Binding a Burkholderiales PH domain-containing protein: a greasy surface with charged edges

The target was a PH domain-containing protein from Burkholderiales, and the site on it posed a mixed chemical problem. Much of the surface is apolar, built from helices whose leucines, valines and phenylalanines gain by being covered and kept from water. Around that greasy area lie arginines, lysines and acids, along with backbone groups that can form hydrogen bonds. A binder therefore had to bury oily side chains in the middle while placing polar and charged groups with care. The binder was a small helical protein of 84 residues. All the structures and binding outcomes described here were computed from modelled interfaces; none was measured.

The target sequence: MNLRVAQLLLAGEYICSIRYPVEHEILLDNEEQEEVGQWLSKINMRLARVGDEGAFFMAPSVISAREITQVKTELVKFRDEYGPAVQLLDFIRQTDAGAIGLSPGEYLSLYQLESAVAQSTMLETQLKGLIGVISNAAQRNTNHENLRRLLEHLAKDGYVHLVNKDTSTYQVTGKIDQLYAVLQFLDENKVIPRSEVDDQEGEDEKPDLVDEARRPIDEGDLA
The starting binder sequence: MSKKKSKDEVISEPEISEELDEELYEFAMEMVEWFKEQKKKHGKAYDKHGWKIYLLMFHFFMPPFLSFMDSERREEVMKEIKKL

In the starting model, the binder's N-terminal loop ran past target residues R46 to R49 and S61 to I63. Its first helix lay against I68, K72 and L75, and its second put a row of apolar side chains over F78, V86 and V182. Each variant below was built on the working design, meaning the best predicted design so far.

Under E15D/L20E/M57F, binding to the target was predicted to be worse, so the working design stayed as it was. E15, in the loop, had paired backbone to backbone with target S61 and I63. L20, on the first helix, had covered S64, A65 and I68, and M57, on the second, had sat against F78, V86 and L179. The variant could not be placed reliably, so its new contacts are unknown. One plausible cost was the charge that L20E brought to a largely apolar patch.

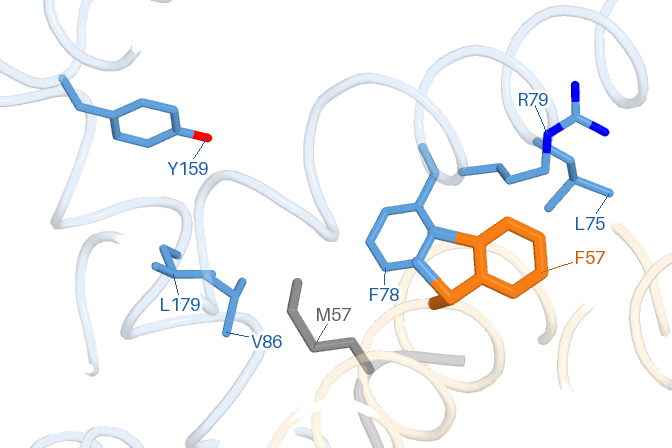
Close-up of M57F, with the old side chain in gray, the new one in orange and target residues including F78, V86 and L179 in blue. The close-ups each come from a single predicted structure, whose polar contacts are dashed; the text goes by what most predictions agree on, which may be fewer bonds.

Introduced into the working design, P14K/I53L/S67D produced a predicted loss in binding to the target, and none of the three was kept. P14 had rested on target R46, I53 had met V86 and L209, and S67 had hydrogen-bonded to R46 while touching F57. Again no trustworthy placement emerged. P14K may have hurt by bringing a positive charge near R46, which is also positive, but the three changes cannot be separated.

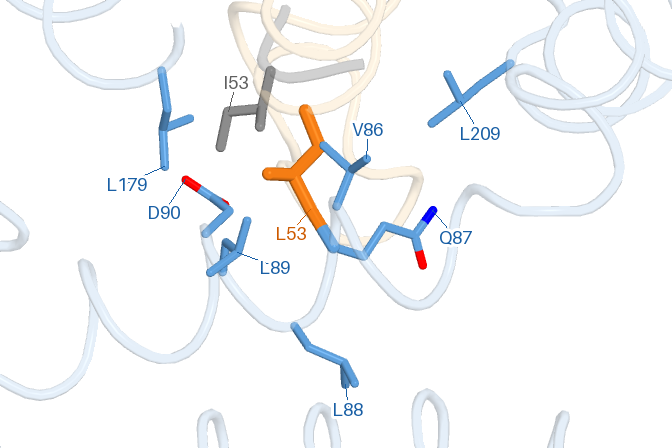
Close-up of I53L, with target residues including V86, L179 and L209.

I11L/H42Y/H49R within the binding region of the binder was predicted to favor binding to the target, and all three changes entered the working design. L11 kept its apolar contact with target L47 and A48. Y42, at the end of the first helix, reached G129 and V133, where H42 had no lasting contact. R49, at the start of the second, formed a salt bridge with D90, which H49 had only grazed. The added contacts at 42 and 49 probably outweighed small losses elsewhere, including the S12 backbone hydrogen bond to R46.

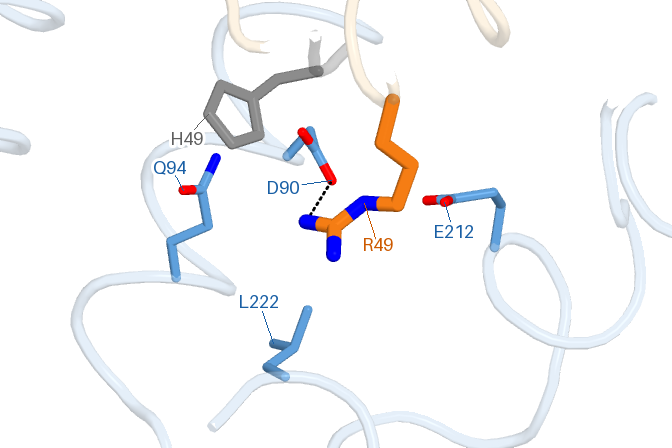
Close-up of H49R, with the old binder laid onto the new pose and target residues D90, Q94, E212 and L222 drawn.

The K3H/I16M/H59V form of the binder was predicted to grip the target less tightly, and the working design did not change. Residue 3 touched nothing before or after. M16 kept the contact with target I63 and added I68, while V59 made only glancing contact with L186, V191 and I192. The binder also shifted, and F60 lost its contacts with F185 and L186. That loss of apolar burial may explain the result better than anything at the three changed positions.

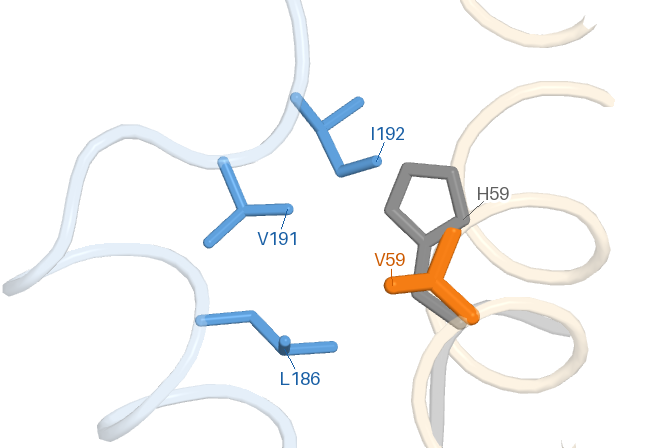
Close-up of H59V, with target residues L186, V191 and I192.

With S12P/Y54H/H59K made, recognition of the target was predicted to improve, and the working design took on all three. P12 settled against target R46, which S12 had scarcely met. H54, on the second helix, used its side chain to hydrogen-bond to the backbone of R79 and to Q87, while still covering G83 and adding P84. K59 touched nothing, as H59 had before it. The likeliest reason for the gain was the pair of polar contacts at H54, although the binder also shifted and the changes came together.

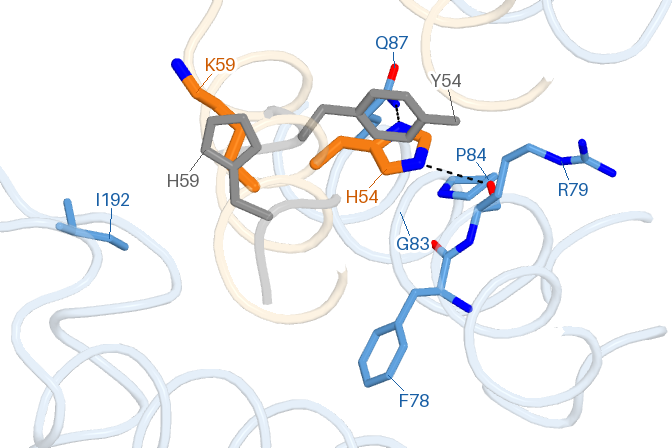
Close-up of Y54H and H59K, with target residues including R79, G83, P84 and Q87.

Binding was evaluated for I53L/P63K, which by prediction neither helped nor hurt, so neither change was carried forward. L53 still lay against target V86 and added L183. K63 met Y14, where P63 had only brushed V50. W51 lost its contacts with Q87 and V133 as the binder shifted, while W34 gained F78. These gains and losses may simply have balanced.

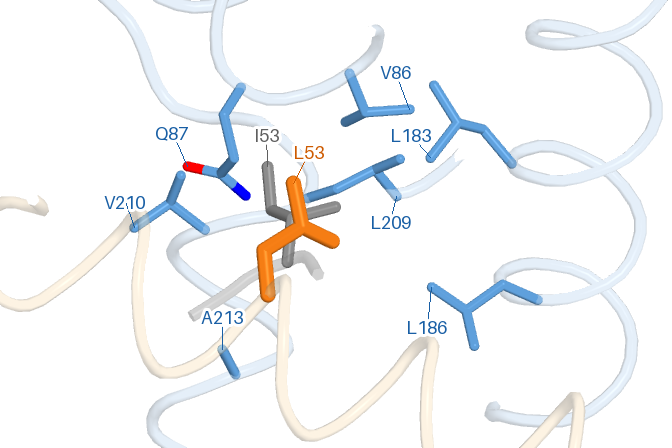
Close-up of I53L, with target residues including V86, L183 and L186.

Under F60M/F61L, binding to the target was predicted to be worse, and both phenylalanines stayed. They sit side by side on the second helix. F60 had covered target F185, L186, N189 and V191, but M60 kept only L186. F61 had covered F78, F185 and L186, but L61 kept only F78. Losing two aromatic rings from a greasy patch probably cost buried surface, with no way to tell which loss mattered more.

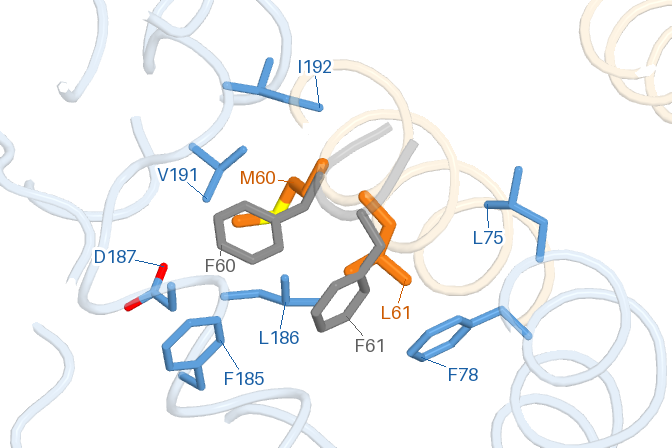
Close-up of F60M and F61L, with target residues including F78, F185, L186 and V191.

Introduced into the working design, F27Y/L56T produced a predicted loss in binding to the target, and the design was left alone. On the first helix, Y27 gained a side-chain hydrogen bond to the backbone of target K72 but gave up V76. On the second, T56 kept V191 and lost I192. The tyrosine's polar hydroxyl may have suited this apolar contact poorly despite its new bond, though L56T could equally have been to blame.

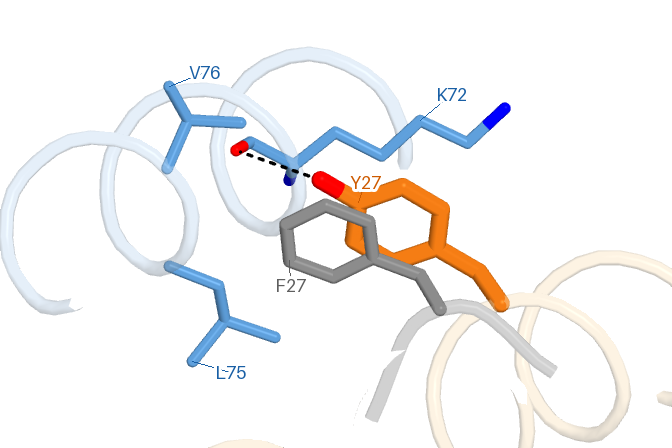
Close-up of F27Y, with target residues K72, L75 and V76.

E15S/R49M/M57N within the binding region of the binder was predicted to disfavor binding to the target strongly, and nothing was adopted. S15 kept every contact of E15, since the hydrogen bonds there run through the backbone. By this stage R49 was paired with target D208; M49 lost that salt bridge and touched G129 instead. N57 kept F78 and L186 but not Y82. An uncharged side chain facing an acid and a polar one in a greasy area were both likely costs.

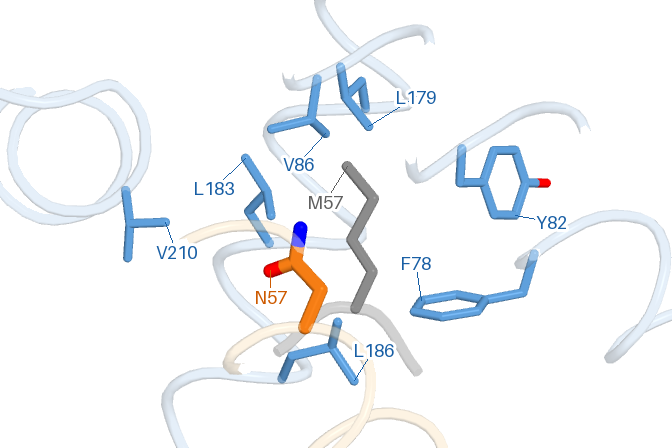
Close-up of M57N, with target residues including F78, Y82 and L186.

The M62R/P64V form of the binder was predicted to grip the target much less tightly, and the working design held. M62 had lain against target L75, whereas R62 found no stable partner. V64 kept F57 but lost Y14. The salt bridge between R49 and D208 also disappeared as the binder shifted. Placing a charged side chain where an apolar one had been buried was probably unfavorable.

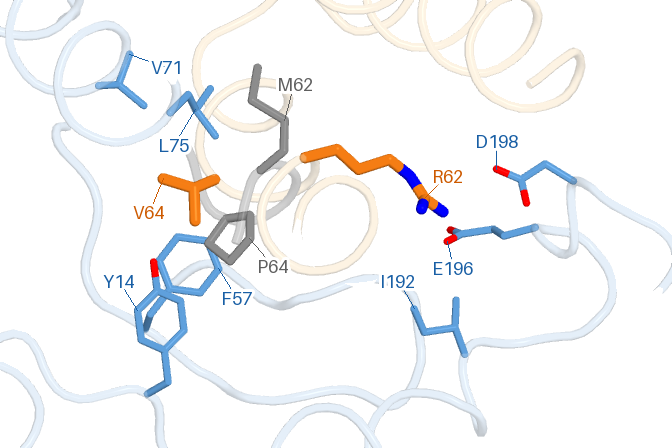
Close-up of P64V and M62R, with target residues including Y14, F57 and L75.

With E23R/S67N made, recognition of the target was predicted to deteriorate sharply, and both original residues remained. E23, on the first helix, had formed a salt bridge with target K72. S67, near the end of the second, had used its backbone to hydrogen-bond to R46 and had touched F57. The model gave no dependable placement, so the new contacts cannot be described. Still, E23R would set a positive charge where a negative one had paired with a lysine.

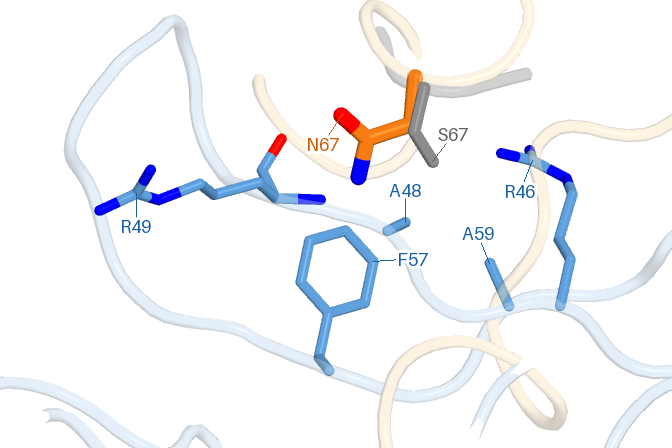
Close-up of S67N, with the variant laid onto the earlier design's pose and target residues including R46 and F57 drawn.

Binding was evaluated for L11W/P12W/F61V, which was predicted to hurt binding, so the working design was retained. W11 left target L47 and R49 for Q33 and E34. W12 gained a backbone hydrogen bond to R46 and touched L47. V61 held F78 but lost F185 and L186, and the R49 salt bridge was lost too. The smaller side chain at 61 probably covered less of the greasy patch, but the two tryptophans may also have contributed.

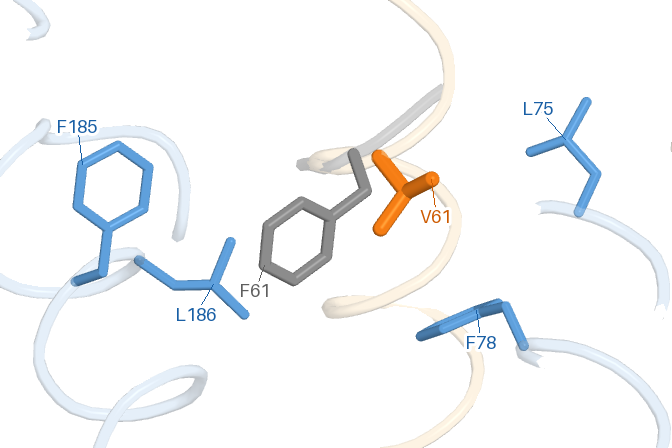
Close-up of F61V, with target residues L75, F78, F185 and L186.

Under L20R/F61Y, binding to the target was predicted to be far worse, and neither change was kept. R20 met the same target residues as L20, namely S64, A65 and I68, so the contact list alone shows no loss there. Y61 kept F78 and gained Y82, but lost F185 and L186. Both changes added polarity to apolar surroundings, which is a reasonable though unproven explanation.

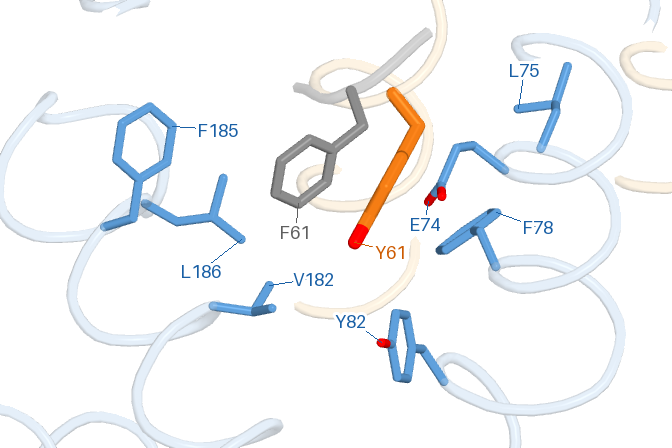
Close-up of F61Y, with target residues including F78, Y82, F185 and L186.

Introduced into the working design, F27M/R49V produced a large predicted loss in binding to the target, and the design went forward without them. M27 held K72 and L75 and added V71, but lost V76. V49 merely skimmed R93, L209 and E212, and the salt bridge with D208 was gone. Losing that charge pair was a likely cost, and losing the aromatic ring at 27 may have added to it.

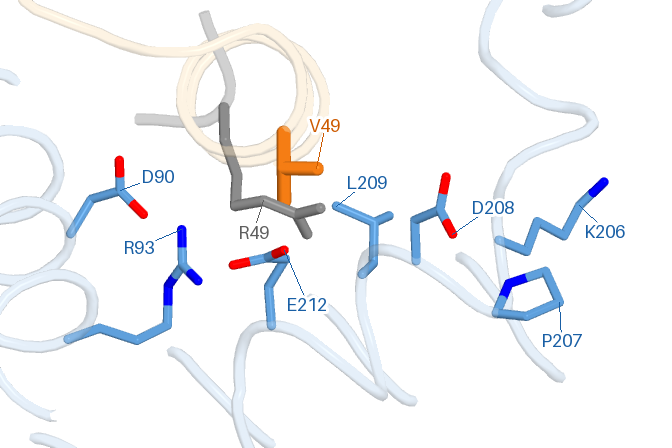
Close-up of R49V, with target residues including R93, D208, L209 and E212.

E9T/L56A within the binding region of the binder was predicted to favor binding to the target, and both changes joined the working design. T9, in the loop, came only marginally near target N30 and Q33, where E9 had touched nothing. A56 gave up the firm contact of L56 with V191 and I192, keeping a slight one with V191 and P193. The contacts do not explain this gain, since they weakened at 56 and hardly grew at 9.

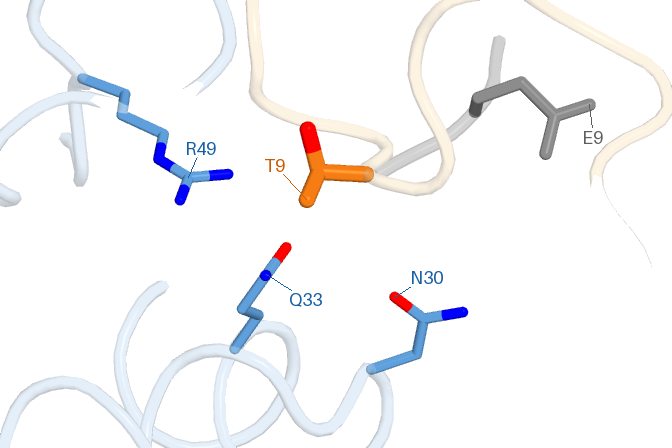
Close-up of E9T, with the old binder laid onto the new pose and target residues N30, Q33 and R49 drawn.

The F27W/H54N/M62I form of the binder was predicted to grip the target much less tightly, and the working design stood. W27 kept K72 and L75 but lost V76. N54 kept only G83, losing P84 and the hydrogen bonds to Q87 and the R79 backbone. I62 still met L75. The lost polar contacts at 54 offer the clearest explanation, though not an isolated one.

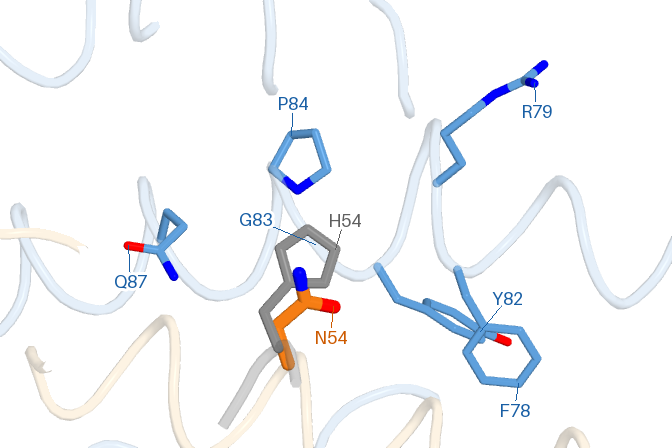
Close-up of H54N, with target residues including R79, G83, P84 and Q87.

With R49K/H54L/S67A made, recognition of the target was predicted to deteriorate sharply, and all three were set aside. K49 stayed beside target D208, but the modelled salt bridge was gone. L54 touched F78 and G83 without either hydrogen bond of H54. A67 kept its backbone hydrogen bond to R46 and its contact with F57. The lost polar contacts at 49 and 54 probably mattered, while nothing in the contacts pointed to 67.

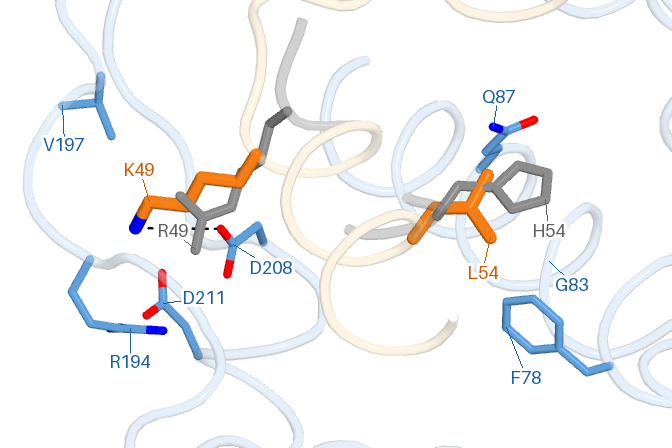
Close-up of R49K and H54L, with target residues including F78, G83, Q87 and D208.

The best design overall was therefore the one that carried E9T, I11L, S12P, H42Y, H49R, Y54H, L56A and H59K together. Its predicted binding was far better than that of the starting binder.

The final binder sequence: MSKKKSKDTVLPEPEISEELDEELYEFAMEMVEWFKEQKKKYGKAYDKRGWKIHLAMFKFFMPPFLSFMDSERREEVMKEIKKL

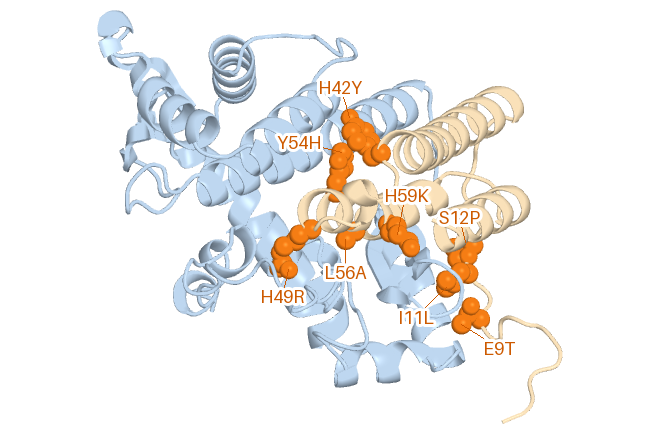
The whole final complex, with the target in pale blue, the binder in pale orange and the side chains that differ from the start shown as orange spheres.

What did this target want from a binder? No change was ever tried alone, so each lesson is a leaning of the predictions, not a proof. They favored large aromatic side chains at 27, 60 and 61. Every replacement at 27 lost target V76, and every replacement at 61 lost F185 and L186. They also favored apolar residues at 20, 57 and 62, and each variant that put a charged or strongly polar group there did worse. Even so, M57F and M62I also appeared in losing variants, so being apolar may not be enough.

At the edges, the predictions favored specific polar partners. Arginine at 49 could pair with D208, while methionine, valine and lysine all lost that salt bridge. Histidine at 54 could hydrogen-bond to Q87 and the R79 backbone, which asparagine and leucine could not. Glutamate at 23 suited K72, and tyrosine at 42 came in with a gain and ended up bonded to the V133 backbone. In the loop, leucine at 11 and proline at 12 were preferred to the tryptophans tried there.

Bigger was not always better, since alanine at 56 arrived with a gain. Isoleucine or leucine at 53 made little clear difference. Serine at 67 was safest left alone, although the contacts do not show why. Above all, the predictions advised against placing charge in the greasy center, setting positive groups beside R46 or K72, and giving up the polar contacts at 49 and 54.